User: The target is the L18 ribosomal protein Heart Stopper from Solanum subgen. Lycopersicon, possibly just one domain of it.
Target sequence: MEPFTLDVFISKRFVSASITHRVTCKQVAVVGTNFKDIKAVLKSRSDIPACLSVGQILSDRAREADVYNASYTPRDRDKFVGKIRVVVQSLIDNGIDIKVYLD
Starting nanobody: EVQLQESGGGLVQAGGSLRLSCAASGRTSSLYFMGWFRQAPGKEREFVAEITLSSGSTYYADSVKGRFTISRDNAKNTVYLQMNSLKPEDTAVYYCAALEKYSGDYDYWGQGTQVTVSS

Backbone model:
Amino acid sequence: MEPFTLDVFISKRFVSASITHRVTCKQVAVVGTNFKDIKAVLKSRSDIPACLSVGQILSDRAREADVYNASYTPRDRDKFVGKIRVVVQSLIDNGIDIKVYLD
Amino acid sequence: EVQLQESGGGLVQAGGSLRLSCAASGRTSSLYFMGWFRQAPGKEREFVAEITLSSGSTYYADSVKGRFTISRDNAKNTVYLQMNSLKPEDTAVYYCAALEKYSGDYDYWGQGTQVTVSS
């Protein structure tokens, strides 16, 4: 099991994602479209372009922290569609090895 | 505004095949995904399959992997669901749905087409 976990939160108002060390619970990378610095550069906060950007920015921040892989466990398999899948695939496309565990 | 029209549903024996079609009309240029969902009587609607219109990348529910194939014809604004090796548990109303890039949600839904698989 990977030492880092990916958490994704999606609402009508924003998209956010974080990578956390599983054992210490230390957040090693985070991005949200509701963050001040992110709102300044994105025209929208919860559409598909926003999801792609969250993945790209989080991948950059993960690499700055020397993190190159994480695990993701969706709460419900039917929820690994749409925006969540875009965020996870964007991370993979930008070089972070995400292992998706379906229950 | 996008309208979705499903076709191809019907009655088929177990082990048989059906091909569903979903034609999109209206303002289709900003659609990012199209997909299929299904709902059996007394159950919650569940995801079946999804395709990224620009790339053709696909994703399937575990219950249909290897049996169902989603495909697209972008020139016709149409997606298809080829359903093979059908089982009685596949019996449901099948809904086509589309996700618009700038809403980020599956906002457009067809009326549904009944698929009934008999033993």
């Amino acid at each position: 099991m990977e030492p880092f976990t990916l958490d994704v939160f999606i609402s009508k108002r924003f998209v956010s994602a974080s990578i956390t060390h599983r054992v210490t619970c230390k957040q090693v990378a985070v991005v949200g479209t509701n963050f001040k610095d992110i709102k300044a550069v994105l025209k929208s906060r919860s559409d598909i372009p926003a999801c792609l950007s969250v993945g790209q920015i989080l991948s950059d921040r993960a690499r700055e922290a020397d993190v190159y892989n994480a695990s993701y466990t969706p709460r419900d398999r039917d929820k690994f569609v749409g925006k969540i899948r875009v965020v996870v695939q964007s991370l993979i496309d930008n070089g972070i090895d995400i292992k998706v565990y379906l229950d | 505004e996008v309208q979705l029209q499903e076709s191809g549903g019907g009655l088929v024996q177990a082990g048989g095949s059906l091909r569903l079609s979903c034609a999109a009309s209206g303002r289709t240029s900003s659609l990012y995904f199209m997909g299929w969902f299904r709902q059996a009587p007394g159950k919650e609607r569940e995801f079946v399959a999804e395709i990224t219109l620009s790339s053709g990348s696909t994703y399937y529910a575990d219950s249909v992997k290897g049996r169902f194939t989603i495909s697209r014809d972008n020139a016709k604004n149409t997606v298809y669901l080829q359903m093979n090796s059908l089982k009685p548990e596949d019996t449901a109303v099948y809904y086509c749905a589309a996700l618009e890039k700038y809403s980020g949600d599956y906002d457009y839904w067809g009326q549904g087409t009944q698929v009934t698989v008999s033993s």
Both the structures and the effect of each swap are computed, inferred from how a structure prediction model scores the interface; nothing here is measured. The first step pairs Glu50→Ala with Thr58→Tyr. Which better describes the variant: a stronger binder than the current lead, or a weaker one?

Advisor: Both binder residues sit in CDR2, counting straight along the chain. Glu50 forms a salt bridge with the target's Arg85 and hydrogen-bonds to the backbone of target Gly82; Thr58 only grazes Arg85. The prediction is a weaker binder, so the starting design stays the lead. The variant's placement is too uncertain to read new contacts. Alanine cannot replace Glu50's charge, a likely part of the loss, though Tyr58 may share the blame.

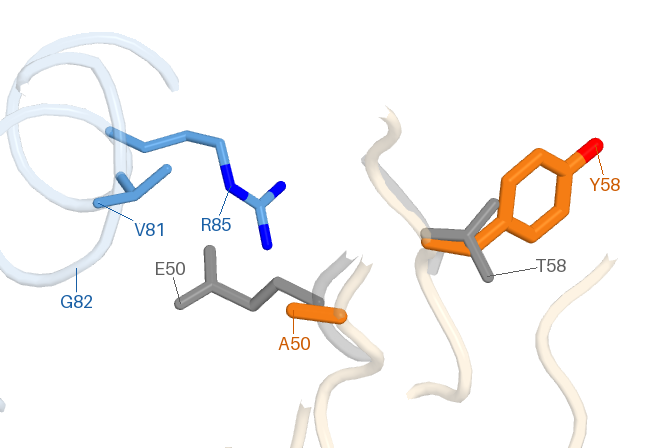
Glu50→Ala and Thr58→Tyr laid onto the earlier pose, near target Val81, Gly82 and Arg85 (old side chains gray, new ones orange, target residues blue). Here and below, any dashes link polar atoms that lie close in one sampled model; a bond that most other predictions lack is treated as absent in the text.

User: Next, Tyr32→His in CDR1 with Gly104→Ser in CDR3. Is that an upgrade over the current lead for binding?

Advisor: Tyr32 packs against the target's Ile48, while Gly104 makes slight contact with target Asp47, Ile48 and Lys83. No, the pair is a predicted downgrade, and the lead is unchanged. The new contacts aren't modelled reliably. Histidine is smaller and more polar than tyrosine, so it may suit greasy Ile48 less well; the part played by Ser104 can't be separated.

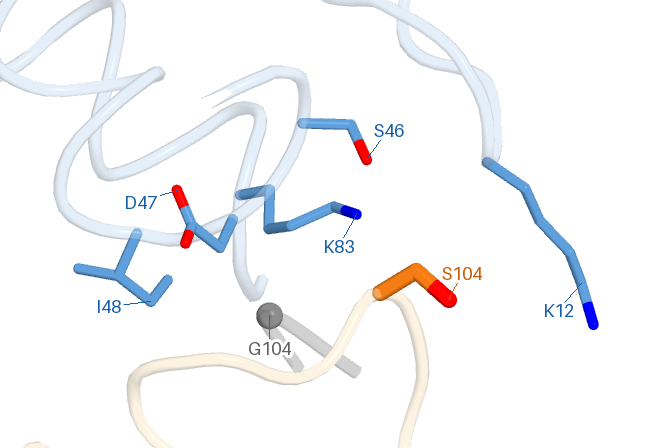
Gly104→Ser beside target Lys12, Ser46, Asp47, Ile48 and Lys83.

User: Then Thr52→Glu in CDR2 together with Leu99→Met in CDR3. Does this variant show enhanced affinity over the current lead?

Advisor: Thr52 lies at the edge of target Arg85, and Leu99 packs on target Ile48. No, affinity is predicted to be diminished, and the lead holds. The variant's pose is not trustworthy enough to list contacts. The result isn't obvious from the old ones: an acid near Arg85 looks favorable on charge alone, and methionine is still hydrophobic.

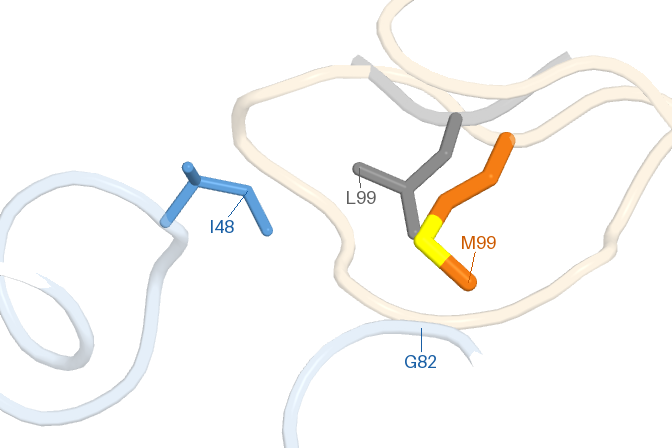
Leu99→Met near target Ile48 and Gly82.

User: What is the effect on affinity of Tyr32→Phe with Gly104→Val?

Advisor: These are the CDR1 tyrosine on target Ile48 and the CDR3 glycine lightly touching Asp47, Ile48 and Lys83 of the target. Affinity is predicted to decrease, so the lead stays put. Again the variant's contacts are unclear. Phenylalanine keeps the aromatic ring and loses only the hydroxyl, so either that hydroxyl matters or the bulkier Val104 is at fault; the pair can't say which.

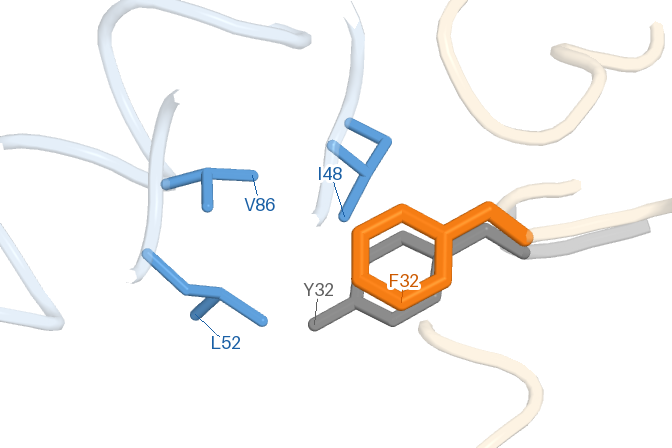
Tyr32→Phe laid onto the earlier pose, near target Ile48, Leu52 and Val86.

User: Does binding survive Tyr32→Val plus Tyr102→His intact?

Advisor: Tyr32 packs on target Ile48, and Tyr102, in CDR3, has a light touch on target Asp47 and Pro49. No, binding is predicted to weaken, and the lead is kept. No dependable new contacts emerge. Both swaps remove a tyrosine ring, and valine offers less surface to Ile48, which probably contributes.

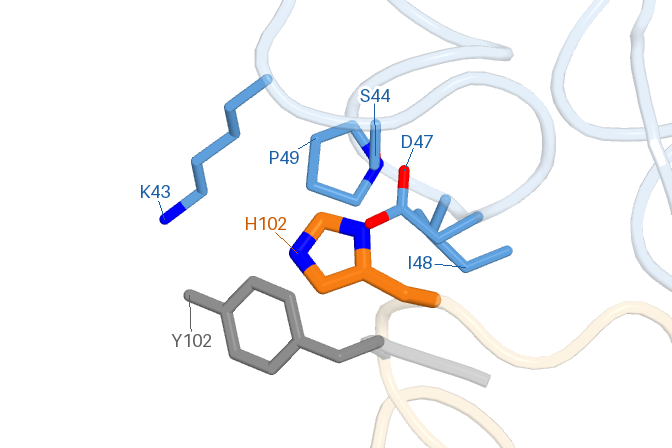
Tyr102→His laid onto the earlier pose, near target Lys43, Ser44, Asp47, Ile48 and Pro49.

User: Would Thr58→Gln with Ser103→Tyr leave the binder binding the target any differently from the current lead?

Advisor: Thr58 brushes target Arg85 from CDR2; Ser103, in CDR3, brushes target Ser46 and Lys83. Yes, more weakly, according to the prediction, and the lead remains. The variant's interface can't be read with confidence. Both replacements are larger than the originals, so crowding is possible, but the contacts don't settle it.

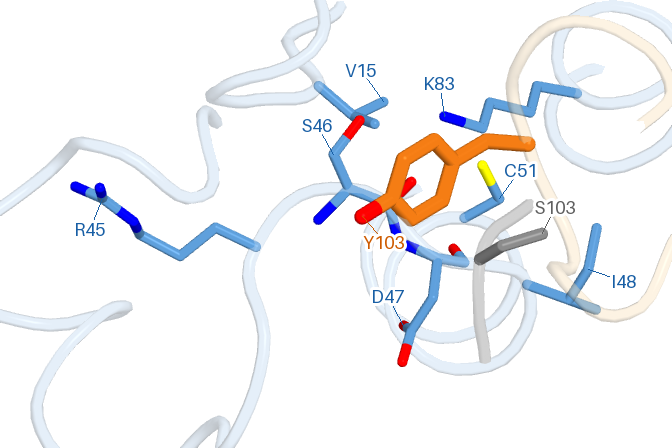
Ser103→Tyr laid onto the earlier pose, near target Val15, Arg45, Ser46, Asp47, Ile48, Cys51 and Lys83.

User: Now two CDR2 swaps, Ile51→Trp and Tyr59→Phe. Is the variant a stronger binder than the current lead, or a weaker one?

Advisor: Ile51 has no steady contact with the target, while Tyr59 packs on target Phe80, Val81 and Arg85. The prediction is a stronger binder, and both swaps carry forward into a new lead. Phe59 keeps all three of its predecessor's contacts, and Trp51 still has no steady one. Elsewhere, Tyr32 now also packs on target Val86, and Thr52 gains a hydrogen bond to Arg85. Phe59's ring appears to be enough without the hydroxyl; how much Trp51 adds is unknown.

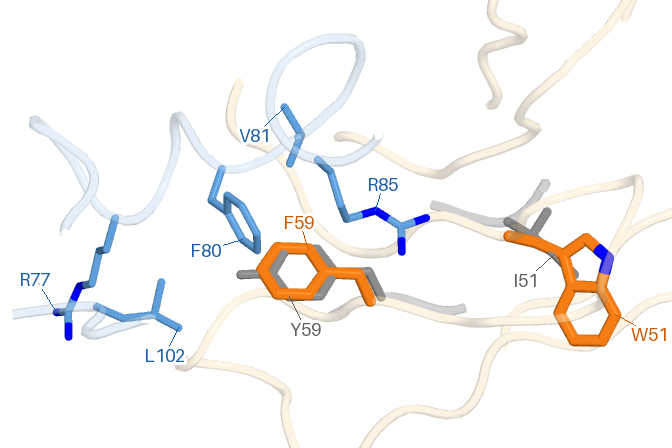
Ile51→Trp and Tyr59→Phe near target Arg77, Phe80, Val81, Arg85 and Leu102.

User: On that new lead, take Glu50→Asp with Ser57→Arg, both in CDR2. Is it an upgrade for binding?

Advisor: Glu50 holds its salt bridge with target Arg85 and its hydrogen bond to the Gly82 backbone; Ser57 just reaches Arg85. Yes, it's a predicted upgrade, and a large one, so both swaps are carried forward. Asp50 keeps the salt bridge but not the hydrogen bond. Arg57 packs on target Gln89 and forms a salt bridge with target Asp93. There are costs: Thr52 loses its hydrogen bond to Arg85, Lys101 its packing on Pro49, and Asp105 its salt bridge with Lys83. The new opposite-charge pair at Asp93 plausibly outweighs them, though the swaps came together.

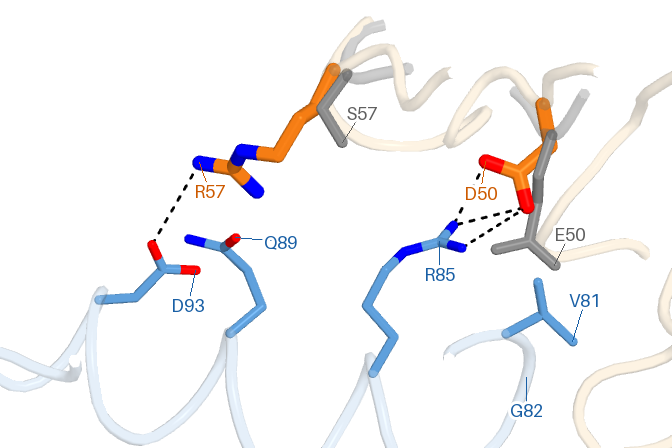
Glu50→Asp and Ser57→Arg near target Val81, Gly82, Arg85, Gln89 and Asp93.

User: From there, Phe33→Tyr in CDR1 and Phe59→Asp in CDR2. Does the variant show enhanced affinity over the current lead?

Advisor: Phe33 packs on target Gly82, Arg85 and Val86, and Phe59 on target Phe80 and Arg85. No, predicted affinity is greatly diminished; the lead is untouched. The variant's own contacts are unresolved. Asp59 trades an aromatic ring for a small charged group, a poor match for Phe80, but Tyr33 could also be hurting.

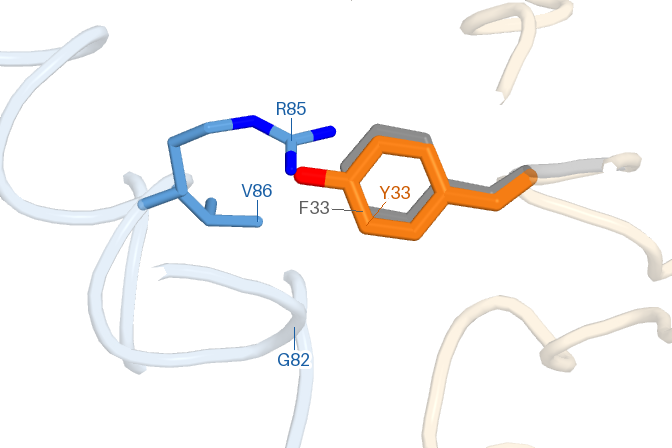
Phe33→Tyr laid onto the earlier pose, near target Gly82, Arg85 and Val86.

User: How would Phe59→Asn with Tyr102→His affect affinity?

Advisor: Phe59 packs on target Phe80 and Arg85, and in this lead Tyr102 packs on target Pro49. Affinity is predicted to decrease, so the lead stands. Asn59 still packs on Arg85 but loses Phe80, while His102 leaves Pro49 and keeps only a faint contact with target Asp47. Less hydrophobic contact at both positions is a reasonable explanation.

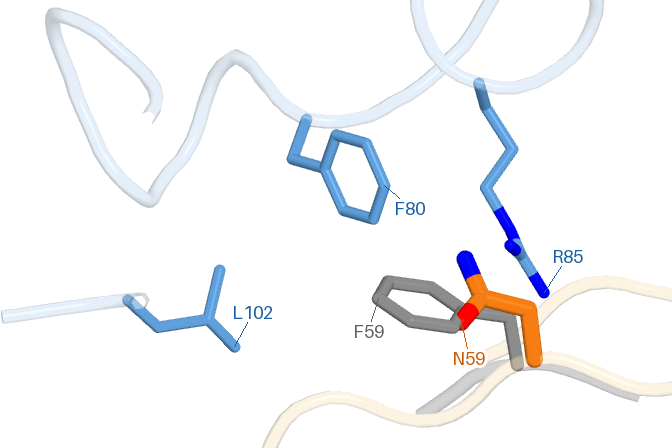
Phe59→Asn near target Phe80, Arg85 and Leu102.

User: Does binding survive two CDR3 swaps, Lys101→Gly and Gly104→Leu, intact?

Advisor: Lys101 pairs backbone to backbone with target Ile48 and also packs on it; Gly104 lightly touches Ile48 and Lys83. No, it is predicted to weaken severely, and the lead remains. Gly101 keeps the backbone hydrogen bond but has no side chain to pack. Leu104 packs on target Lys12, and the backbones of both Leu104 and Ser103 hydrogen-bond to Lys83. Those gains evidently don't compensate in the prediction, and losing Lys101's packing may be part of why.

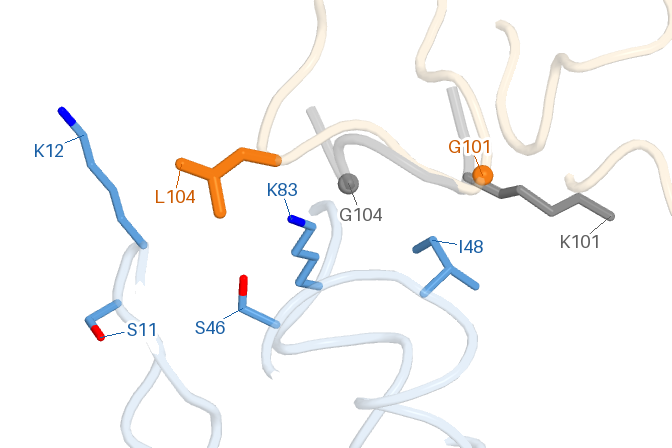
Lys101→Gly and Gly104→Leu near target Ser11, Lys12, Ser46, Ile48 and Lys83.

User: Would Arg57→Ser with Gly104→Tyr leave the binder binding any differently from the current lead?

Advisor: Arg57 packs on target Gln89 and has its salt bridge with Asp93; Gly104 sits lightly against Ile48 and Lys83. Yes, much more weakly by prediction, and the lead doesn't move. The new arrangement is uncertain. Serine can't form the salt bridge with Asp93, which likely hurts, alongside whatever bulky Tyr104 does.

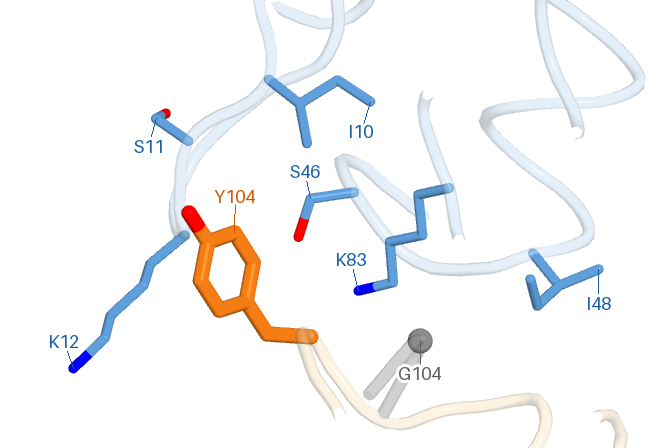
Gly104→Tyr near target Ile10, Ser11, Lys12, Ser46, Ile48 and Lys83.

User: Take Tyr32→Thr with Ser103→Arg. A stronger binder than the current lead, or a weaker one?

Advisor: Tyr32 now packs on both Ile48 and Val86 of the target, and Ser103 grazes Ser46 and Lys83. A far weaker one, the prediction says, so the lead is retained. Contacts in the variant can't be assigned. Threonine lacks the ring that covers those two hydrophobic residues, and Arg103 brings positive charge towards Lys83; either could contribute.

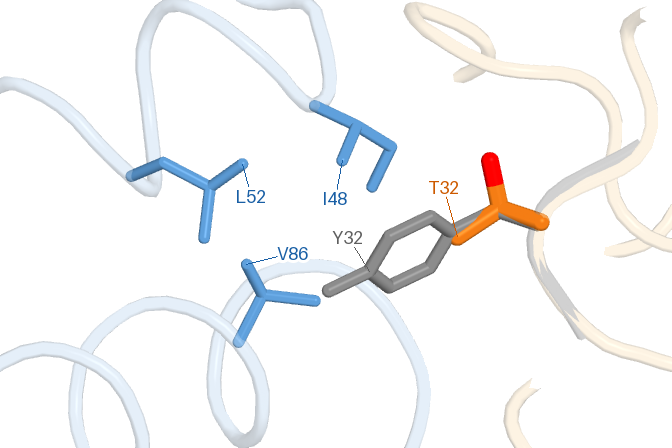
Tyr32→Thr laid onto the earlier pose, near target Ile48, Leu52 and Val86.

User: Is Phe33→Trp with Arg57→Lys an upgrade over the current lead?

Advisor: Phe33 packs on target Gly82, Arg85 and Val86; Arg57 packs on Gln89 and pairs with Asp93. No, it's a steep predicted downgrade, and the lead keeps its place. The variant's interface is not clearly defined. Lysine preserves the positive charge, so charge alone doesn't explain the drop. The larger Trp33 may fit poorly, but that is a guess.

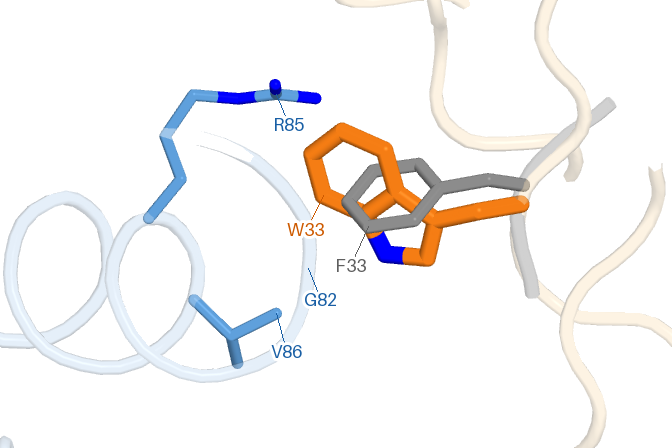
Phe33→Trp laid onto the earlier pose, near target Gly82, Arg85 and Val86.

User: Does Phe33→Ile with Ser103→Arg show enhanced affinity?

Advisor: The old contacts are Phe33 on target Gly82, Arg85 and Val86, and Ser103's slight touch on Ser46 and Lys83. No, affinity is predicted to be far lower, and the lead is unchanged. New contacts can't be stated with confidence. Isoleucine is hydrophobic but not aromatic, so the lost ring may matter, as may Arg103's like charge near Lys83.

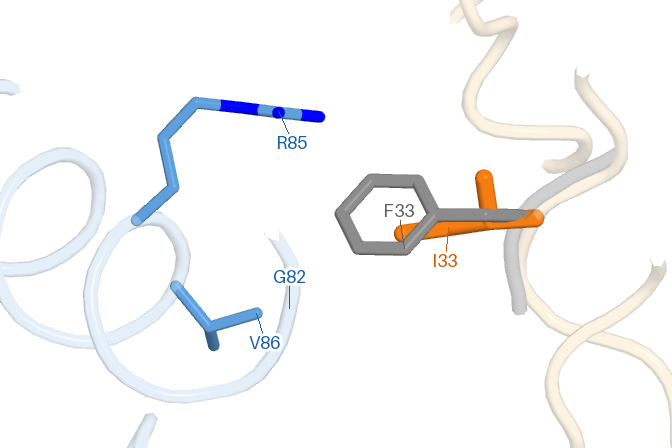
Phe33→Ile laid onto the earlier pose, near target Gly82, Arg85 and Val86.

User: And the effect on affinity of Arg57→Ser with Lys101→Pro?

Advisor: Arg57 holds Gln89 and Asp93 of the target, while Lys101 packs on Ile48 and pairs with its backbone. Affinity is predicted to fall sharply, and the lead survives. The variant's contacts are unclear. Serine gives up the charge that pairs with Asp93, and rigid proline could disturb the backbone pairing at Ile48; the two effects can't be divided.

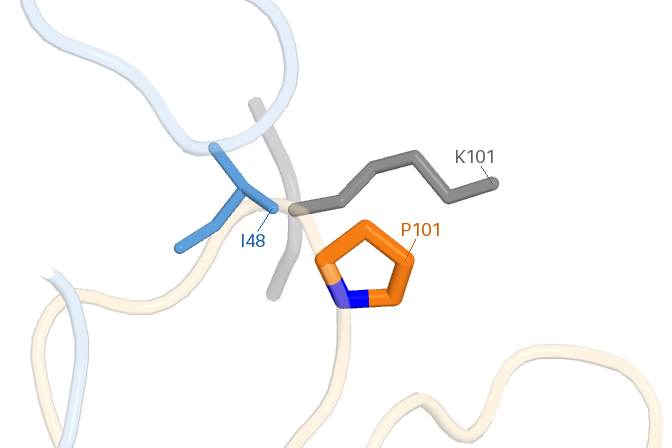
Lys101→Pro near target Ile48.

User: Which design is best overall, then?

Advisor: The lead set by Glu50→Asp and Ser57→Arg, which also carries Ile51→Trp and Tyr59→Phe. It is predicted to bind far more strongly than the start, with moderate confidence in its interface; whether it truly binds is unknown.
Final design: EVQLQESGGGLVQAGGSLRLSCAASGRTSSLYFMGWFRQAPGKEREFVADWTLSSGRTFYADSVKGRFTISRDNAKNTVYLQMNSLKPEDTAVYYCAALEKYSGDYDYWGQGTQVTVSS

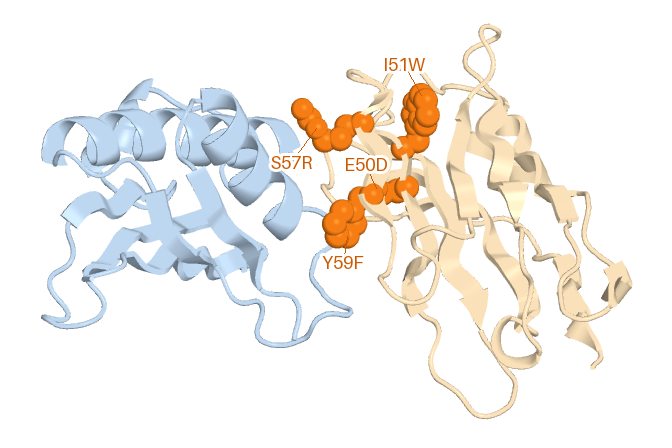
The whole final complex, with the target pale blue, the binder pale orange and the side chains that differ from the start shown as orange spheres.

User: What does this target want from a binder?

Advisor: The predictions favor opposite charges along the target's helix: an acid at binder position 50 for Arg85, and arginine at 57 for Asp93 and Gln89. Alanine at 50, and serine or lysine at 57, all appear in weaker variants, though always with a second swap.

They also favor aromatic side chains on the hydrophobic patches. Position 59 wants a ring against Phe80; phenylalanine serves, while asparagine and aspartate coincide with losses. Phe33 and Tyr32 are best kept, since every replacement tried falls in a weaker pair. Leu99 on Ile48 and Tyr102 on Pro49 look worth keeping too, on thinner evidence.

In CDR3, Lys101 is favored for both its packing and its backbone pairing with Ile48. Positions 103 and 104 seem to prefer their small serine and glycine; avoid bulk there, and avoid added positive charge near Lys83. Two spots remain open to improvement: binder Glu46 lies close to target Asp78, and Asp62, though paired with Arg77, lies close to Asp103. Those like charges are untested here, and because every step joined two swaps, single swaps would be the clearest way to check any of these lessons.